# An antibody interface with a Marinobacter antitoxin domain

The target comes from a Marinobacter protein containing an antitoxin Xre/MbcA/ParS-like toxin-binding domain. The site studied here combines helical surfaces with an intervening loop.

Target sequence: MDSDQKAKELFEDALKNLFDGDEQLISRWLETPVPALAGESPQTLMGTPTGCEVLERYIKKLKYGDYS

The binder is an antibody Fv with a heavy chain (HC) and a light chain (LC).

Starting design: VH: QVQLQESGPGLVKPSQTLSLTCSFSGFSVPTDEPDWGWIRQPSGKGLEWLAYISYIGNKDYNPSLKSRLTISKDTSKNQVSLKITSVTAADTAVYFCARRDERGLDYWGQGTLVTVSS VL: DIQMTQSTSSLSASVGDRVTITCRASQRIVKFLAWYQQKPGKAVKLLIYYASNLASGVPSRFSGSGSGTDYTLTISSLQQEDFATYFCQQNLLLPLTFGQGTKLEIK

The site includes helical target residues L18, F19, L25, R28 and W29, with acidic D20 and D22 nearby. A loop from T32 to E40 presents P33, P35 and A38, and another helix carries Y58, K61, L62 and K63.

Binder residues are marked HC or LC, and numbering is sequential along each chain rather than following an antibody scheme. All structures and changes in binding described here are computed predictions, unconfirmed by measurement. Each mutant is made from, and compared with, the best design so far.

## The hydrophobic patches and the proline loop

Q: What does LC V30T do in CDR-L1?

A: It is predicted to bind worse than the starting design. LC V30 rests against target L18 and F19. Threonine has nearly the same shape but replaces a methyl with a hydroxyl, which plausibly suits these nonpolar neighbours less well. The mutant has no reliably modelled position on the target, so its contacts are unknown.

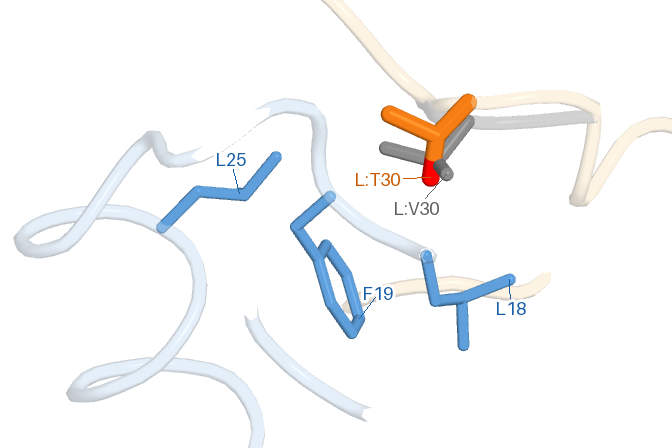
LC V30T beside target L18, F19 and L25, with the old side chain gray, the new one orange and target residues blue. The close-ups each come from a single predicted structure, whose polar contacts are dashed; the description keeps to bonds found in a majority of the models.

Q: How does HC N58K + LC L92K fare?

A: It scores far below the start. HC N58, in CDR-H2, hydrogen-bonds to the backbone of target A38, while LC L92, in CDR-L3, nestles against target F19, L25 and W29. Neither lysine can be placed with confidence. Burying a charge in that hydrophobic patch is probably costly, but losing the hydrogen bond could also matter.

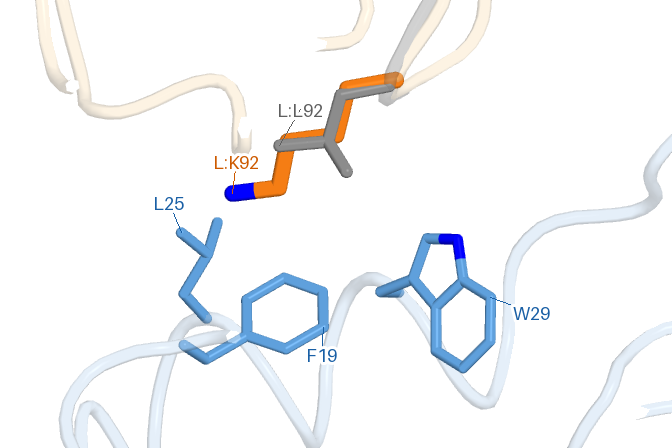
LC L92K, overlaid on the earlier design's pose, with target F19, L25 and W29.

Q: What follows from HC Y55F + LC Y50V?

A: The pair is expected to reduce affinity greatly. HC Y55, in CDR-H2, contacts target A38, and LC Y50, in CDR-L2, lies against target L62 and K63. The mutant's geometry is uncertain. Removing a whole ring at LC 50 is more drastic than removing a hydroxyl at HC 55, though this mutant cannot separate their effects.

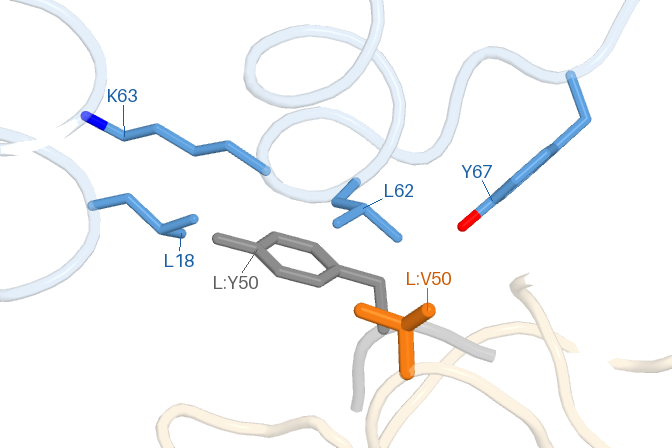
LC Y50V near target L18, L62, K63 and Y67.

Q: How does HC D35A + LC L92Y compare?

A: It is predicted to bind far worse. Alanine shortens HC D35, a CDR-H1 residue touching target P35, while tyrosine adds bulk where LC L92 meets target F19, L25 and W29. The rigid ring may fit poorly there, but without a dependable model of the complex either substitution could be responsible.

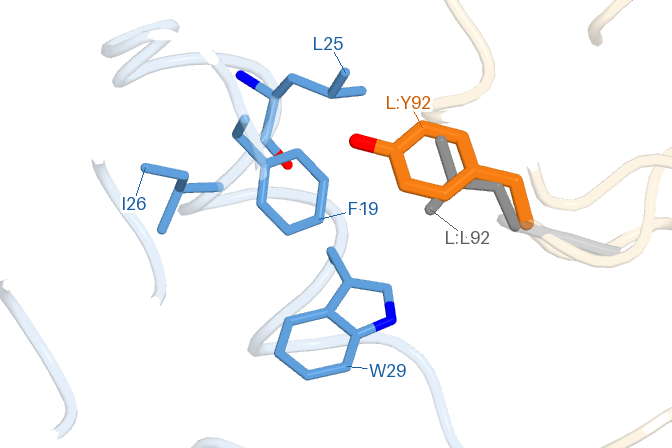
LC L92Y, superimposed on the earlier design's pose, with target F19, L25, I26 and W29.

Q: What is the effect of LC L94I in CDR-L3?

A: This mutant scores below the start, which remains the best design so far. LC L94 only grazes target T32 and P33, and the isoleucine's contacts are unresolved. Such light contact does not explain the loss. Branching closer to the backbone might disturb the binder loop's shape.

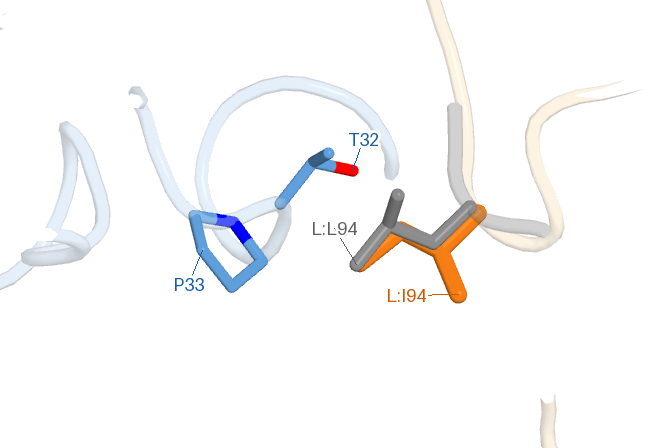
LC L94I beside target T32 and P33.

## Around target D22, L25 and R28

Q: What happens with LC Q27Y in CDR-L1?

A: It is expected to enhance affinity and is carried forward in the new best design so far. LC Q27 hydrogen-bonds to target R28. The tyrosine instead hydrogen-bonds to target D22 and lies against D22 and L25. A ring tipped with a hydroxyl seems well suited to this boundary between acidic and nonpolar surface.

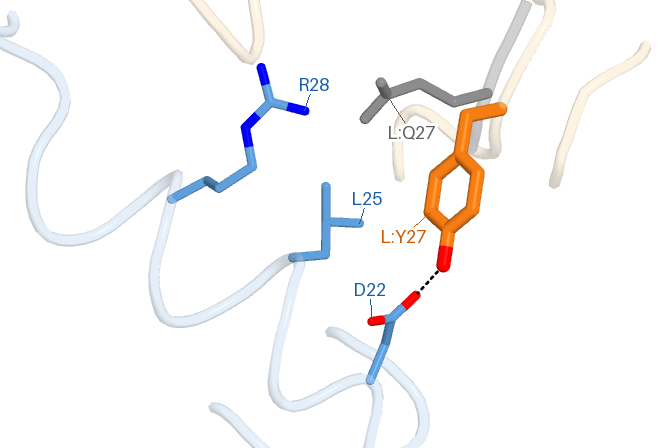
LC Q27Y with target D22, L25 and R28.

Q: Where does LC V30A + LC L92D stand?

A: It scores far below the best design so far. Alanine trims the side chain covering target L18 and F19, and aspartate brings a charge to the position facing target F19, L25 and W29. No trustworthy arrangement emerges for the mutant, but both substitutions plausibly weaken the same hydrophobic cluster.

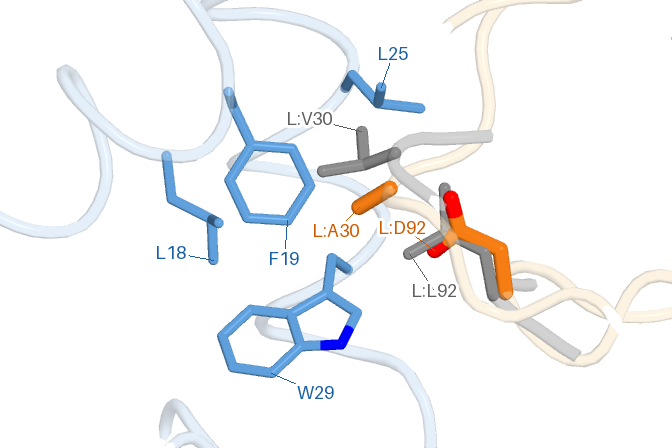
LC V30A + LC L92D, laid onto the earlier design's pose, with target L18, F19, L25 and W29.

Q: What does HC N58Y + LC Y27R do?

A: A large reduction in affinity is expected. In the best design so far, HC N58 merely brushes target A38, G39 and E40, while LC Y27 engages target D22 and L25. The new contacts cannot be assigned reliably. Arginine could in principle pair with an aspartate, but any such benefit seems outweighed, perhaps by lost packing or by crowding at HC 58.

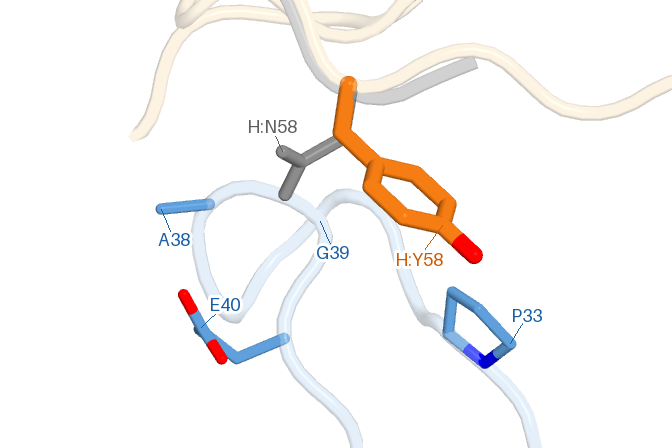
HC N58Y, overlaid on the earlier design's pose, with target P33, A38, G39 and E40.

Q: How does HC D101V + LC L93S perform?

A: It is predicted to bind much worse. HC D101, in CDR-H3, has only glancing contact with target P35, whereas LC L93, in CDR-L3, leans on target R28 and W29. Serine would offer less nonpolar surface, and valine might reshape CDR-H3. Both explanations are tentative because the mutant's binding mode is unclear.

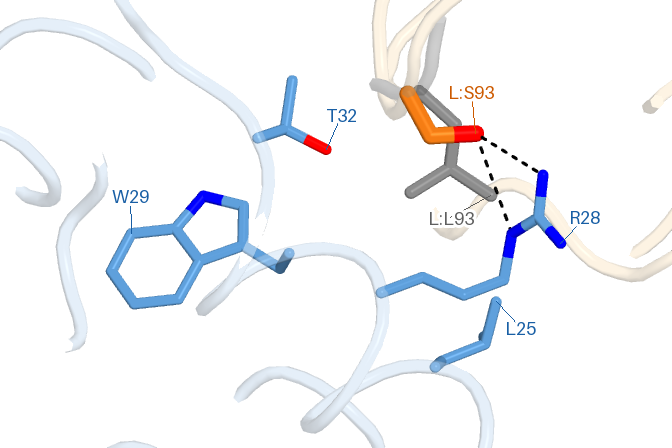
LC L93S near target L25, R28, W29 and T32.

Q: What comes of LC Y27F?

A: It scores below the tyrosine version. Phenylalanine keeps the contact with target L25 but loses both the hydrogen bond and the packing with target D22. Elsewhere, LC F32 gains target F19, while LC V30 loses target L18 and LC L93 loses target W29. The hydroxyl may help seat an aromatic ring here without unsettling its neighbours.

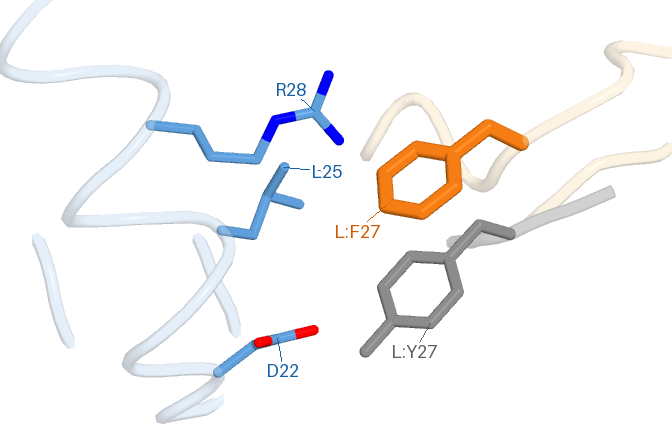
LC Y27F beside target D22, L25 and R28.

Q: And LC Y27I?

A: Predicted binding is about the same, so LC Y27 stays. Isoleucine gives up target D22 and only skims target L25 and R28. However, HC D35 gains a hydrogen bond to the backbone of target A36, HC N58 settles against target A38, and LC L94 against target T32. These gains may compensate, so the bond to target D22 appears not to be essential.

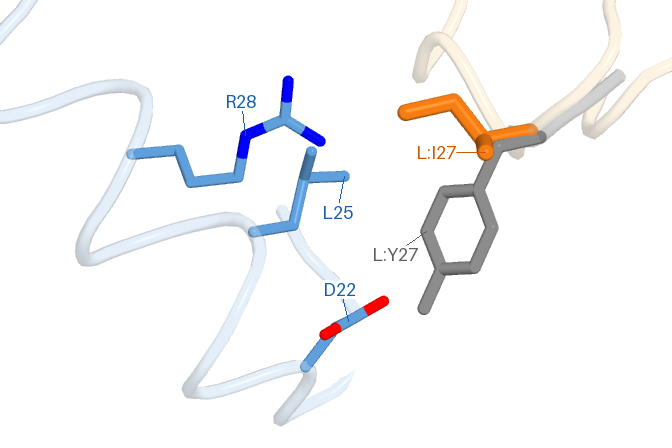
LC Y27I with target D22, L25 and R28.

## The proline loop and the helix carrying target K61

Q: What is the outcome of HC P30V + HC D60I?

A: It scores about level with the best design so far and is not kept. HC 30, in CDR-H1, makes no lasting target contact as either residue. In CDR-H2, HC D60 touches target P33, whereas isoleucine reaches target P35 and G39. HC Y52 also gains target P35, and LC L94 gains target T32, yet the added packing brings no clear net benefit.

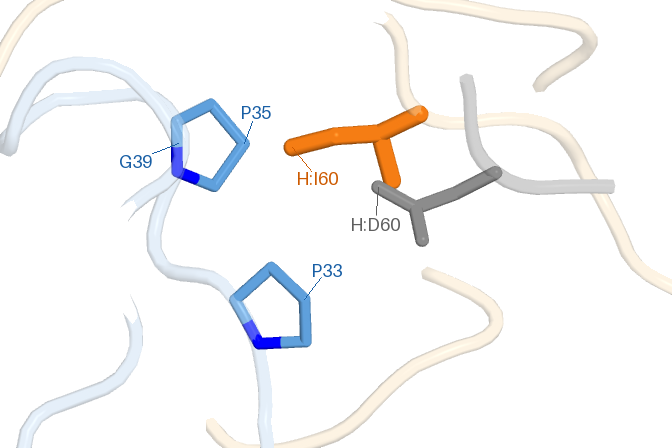
HC D60I near target P33, P35 and G39.

Q: How does HC D32S + LC N53K turn out?

A: Affinity is expected to stay much the same, and neither substitution is retained. HC 32, in CDR-H1, has no persistent target contact before or after. LC N53, in CDR-L2, hydrogen-bonds to the backbone of target L62, while lysine just brushes target K61, L62, G65 and D66. LC Y49 also loses target G65. These contacts seem to tolerate change.

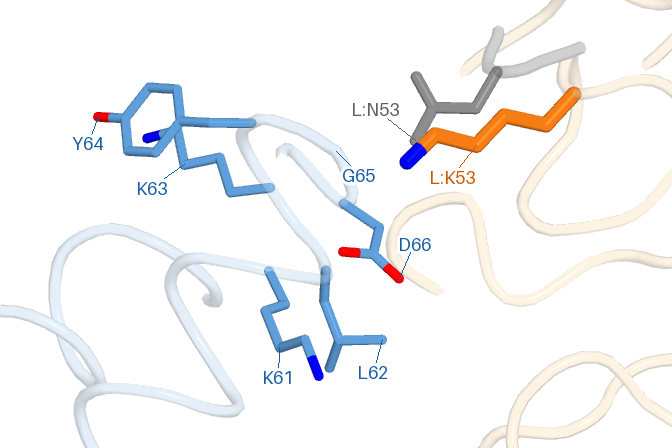
LC N53K alongside target K61, L62, G65 and D66.

Q: What happens with HC E102Y + LC L96Y?

A: This mutant is predicted to bind better, and both substitutions join LC Q27Y in the best design so far. In CDR-H3, HC E102 contacts target Y58 and forms a salt bridge with target K61. Tyrosine trades that bridge for packing across target Y58, K61 and L62. In CDR-L3, LC Y96 reaches target T32, where leucine has no stable contact.

HC D35 exchanges its contact with target P35 for a hydrogen bond to the backbone of target A36, and LC Y49 loses target G65. Broader aromatic coverage may explain the gain, but neither tyrosine can be credited alone.

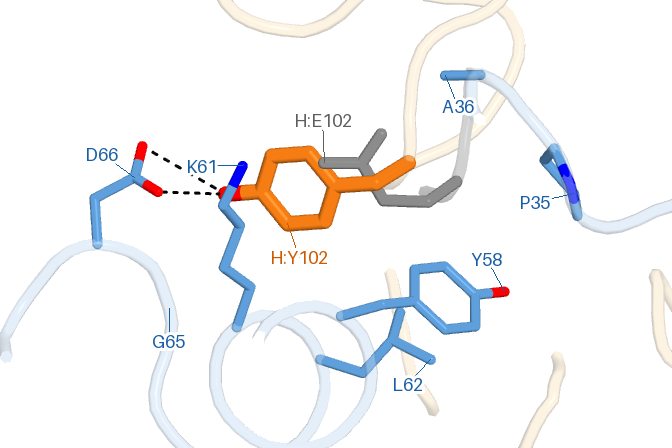
HC E102Y with target Y58, K61, L62 and surrounding residues.

Q: How does HC D60L + HC R100H compare?

A: It scores above the best design so far and takes its place, with both substitutions retained. HC L60 spans target P33 and P35, where aspartate meets only P33. In CDR-H3, HC H100 touches target P35, as arginine does. HC Y52 gains a hydrogen bond to the backbone of target P35 and packing against target P35 and A38.

Meanwhile, the hydrogen bonds from HC D35 and HC S54 to the backbone of target A36 and A38 disappear, as does the contact of HC I56 with target A38. The pair may improve the fit around the prolines, though their separate contributions are unknown.

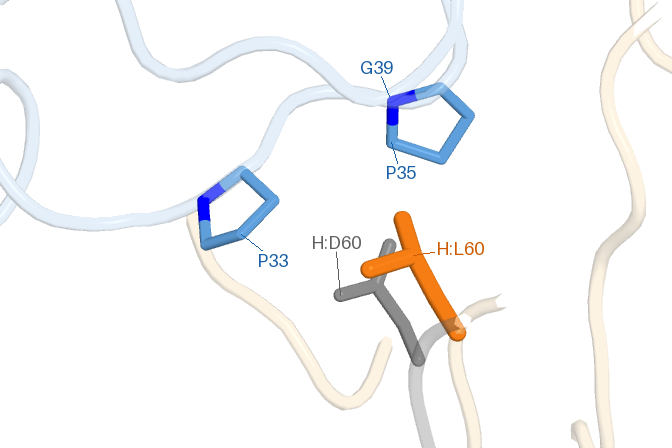
HC D60L beside target P33, P35 and G39.

## The rings around target L62

Q: What does LC Y50F do in CDR-L2?

A: It is predicted to bind about equally well, and LC Y50 remains. Phenylalanine lies against target L62 and K63 just as tyrosine does. This suggests that the ring supplies the useful contact and the hydroxyl adds little, in contrast to the same exchange at LC 27.

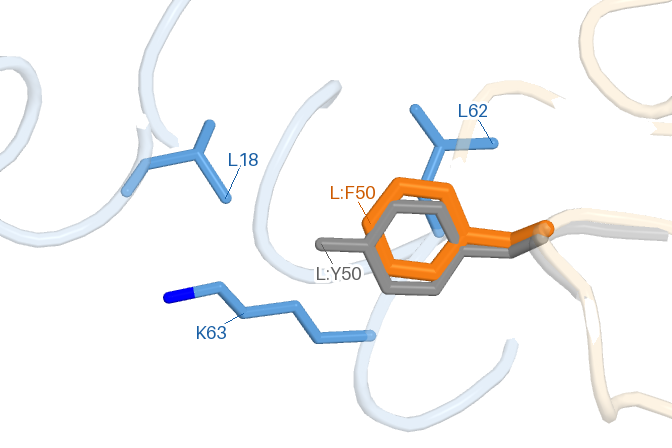
LC Y50F with target L18, L62 and K63.

Q: What is the effect of LC F32S in CDR-L1?

A: It is expected to reduce affinity, so LC F32 stays. The phenylalanine sits against target Y58 and L62, while serine makes no sustained target contact. HC Y102 gains a hydrogen bond to target D66, but that apparently cannot make up for the lost nonpolar packing.

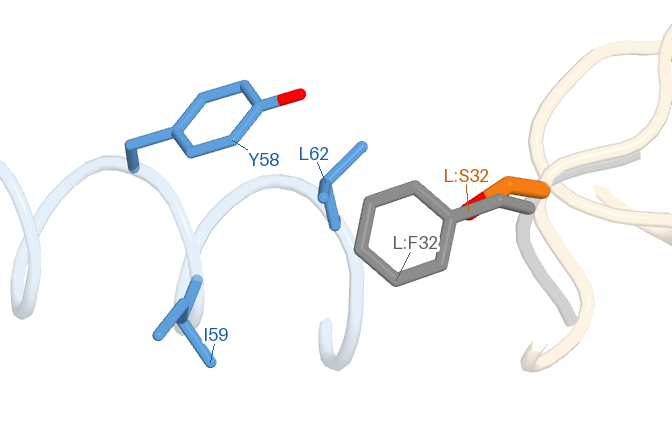
LC F32S near target Y58, I59 and L62.

Q: Where does HC L60E + HC Y102F stand?

A: It scores roughly even with the best design so far and is not adopted. HC E60 keeps target P33 but loses P35, while HC F102 retains target Y58, K61 and L62 and adds D66. HC Y52 gains target G39 but loses target A38 and its hydrogen bond to target P35. HC S54 and HC I56 recover their interactions with target A38. These shifts may offset one another, and they caution against assuming that HC 60 must be hydrophobic.

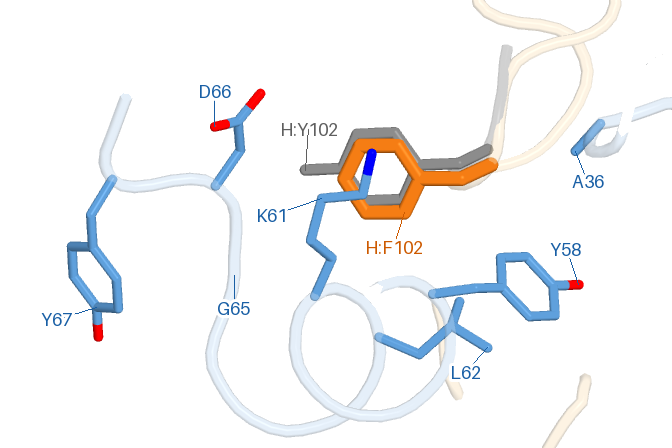
HC Y102F with target Y58, K61, L62, D66 and nearby residues.

## The whole interface

The best design overall carries HC D60L + HC R100H + HC E102Y + LC Q27Y + LC L96Y. It is predicted to bind far better than the start, and its interface is modelled with confidence.

Final design: VH: QVQLQESGPGLVKPSQTLSLTCSFSGFSVPTDEPDWGWIRQPSGKGLEWLAYISYIGNKLYNPSLKSRLTISKDTSKNQVSLKITSVTAADTAVYFCARHDYRGLDYWGQGTLVTVSS VL: DIQMTQSTSSLSASVGDRVTITCRASYRIVKFLAWYQQKPGKAVKLLIYYASNLASGVPSRFSGSGSGTDYTLTISSLQQEDFATYFCQQNLLLPYTFGQGTKLEIK

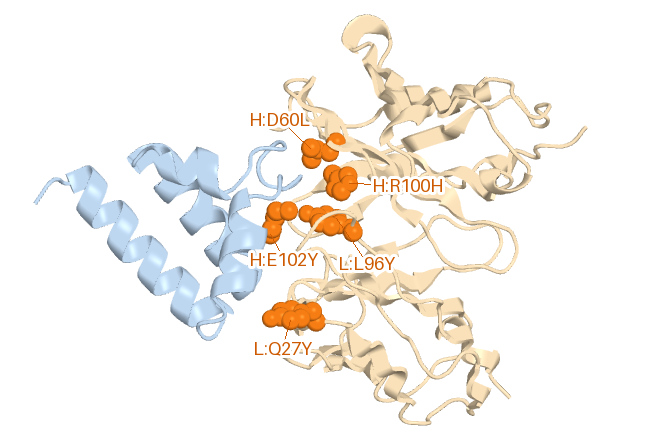
The final complex, with the target pale blue, the binder pale orange and side chains that differ from the start shown as orange spheres.

The predictions favor aliphatic side chains over target L18, F19, L25 and W29, supplied by LC V30, LC L92 and LC L93. Of these, only LC 30 is tested alone. At the acidic edge they favor tyrosine at LC 27 over glutamine or phenylalanine, although isoleucine does about as well. Next to it, LC R28 forms salt bridges with target D20 and D22 in the final model.

Around target Y58 and L62, the predictions favor aromatic rings: phenylalanine at LC 32, and tyrosine or phenylalanine at LC 50 and HC 102. Target P33 and P35 are covered by HC Y52, HC L60, HC H100, LC L94 and LC Y96, while HC N58 hydrogen-bonds to the backbone of target A38. Support for the choices at HC 60, HC 100, HC 102 and LC 96 comes only from paired substitutions.

The predictions argue against threonine at LC 30, serine at LC 32 and isoleucine at LC 94. Every mutant with a charge or a bulky ring at LC 92, or a larger residue at HC 58, also scores far lower, though each carries a second substitution. Overall, they favor keeping the light chain's hydrophobic contacts intact, with rings against the target L62 helix and polar groups at the acidic edge and along the loop backbone.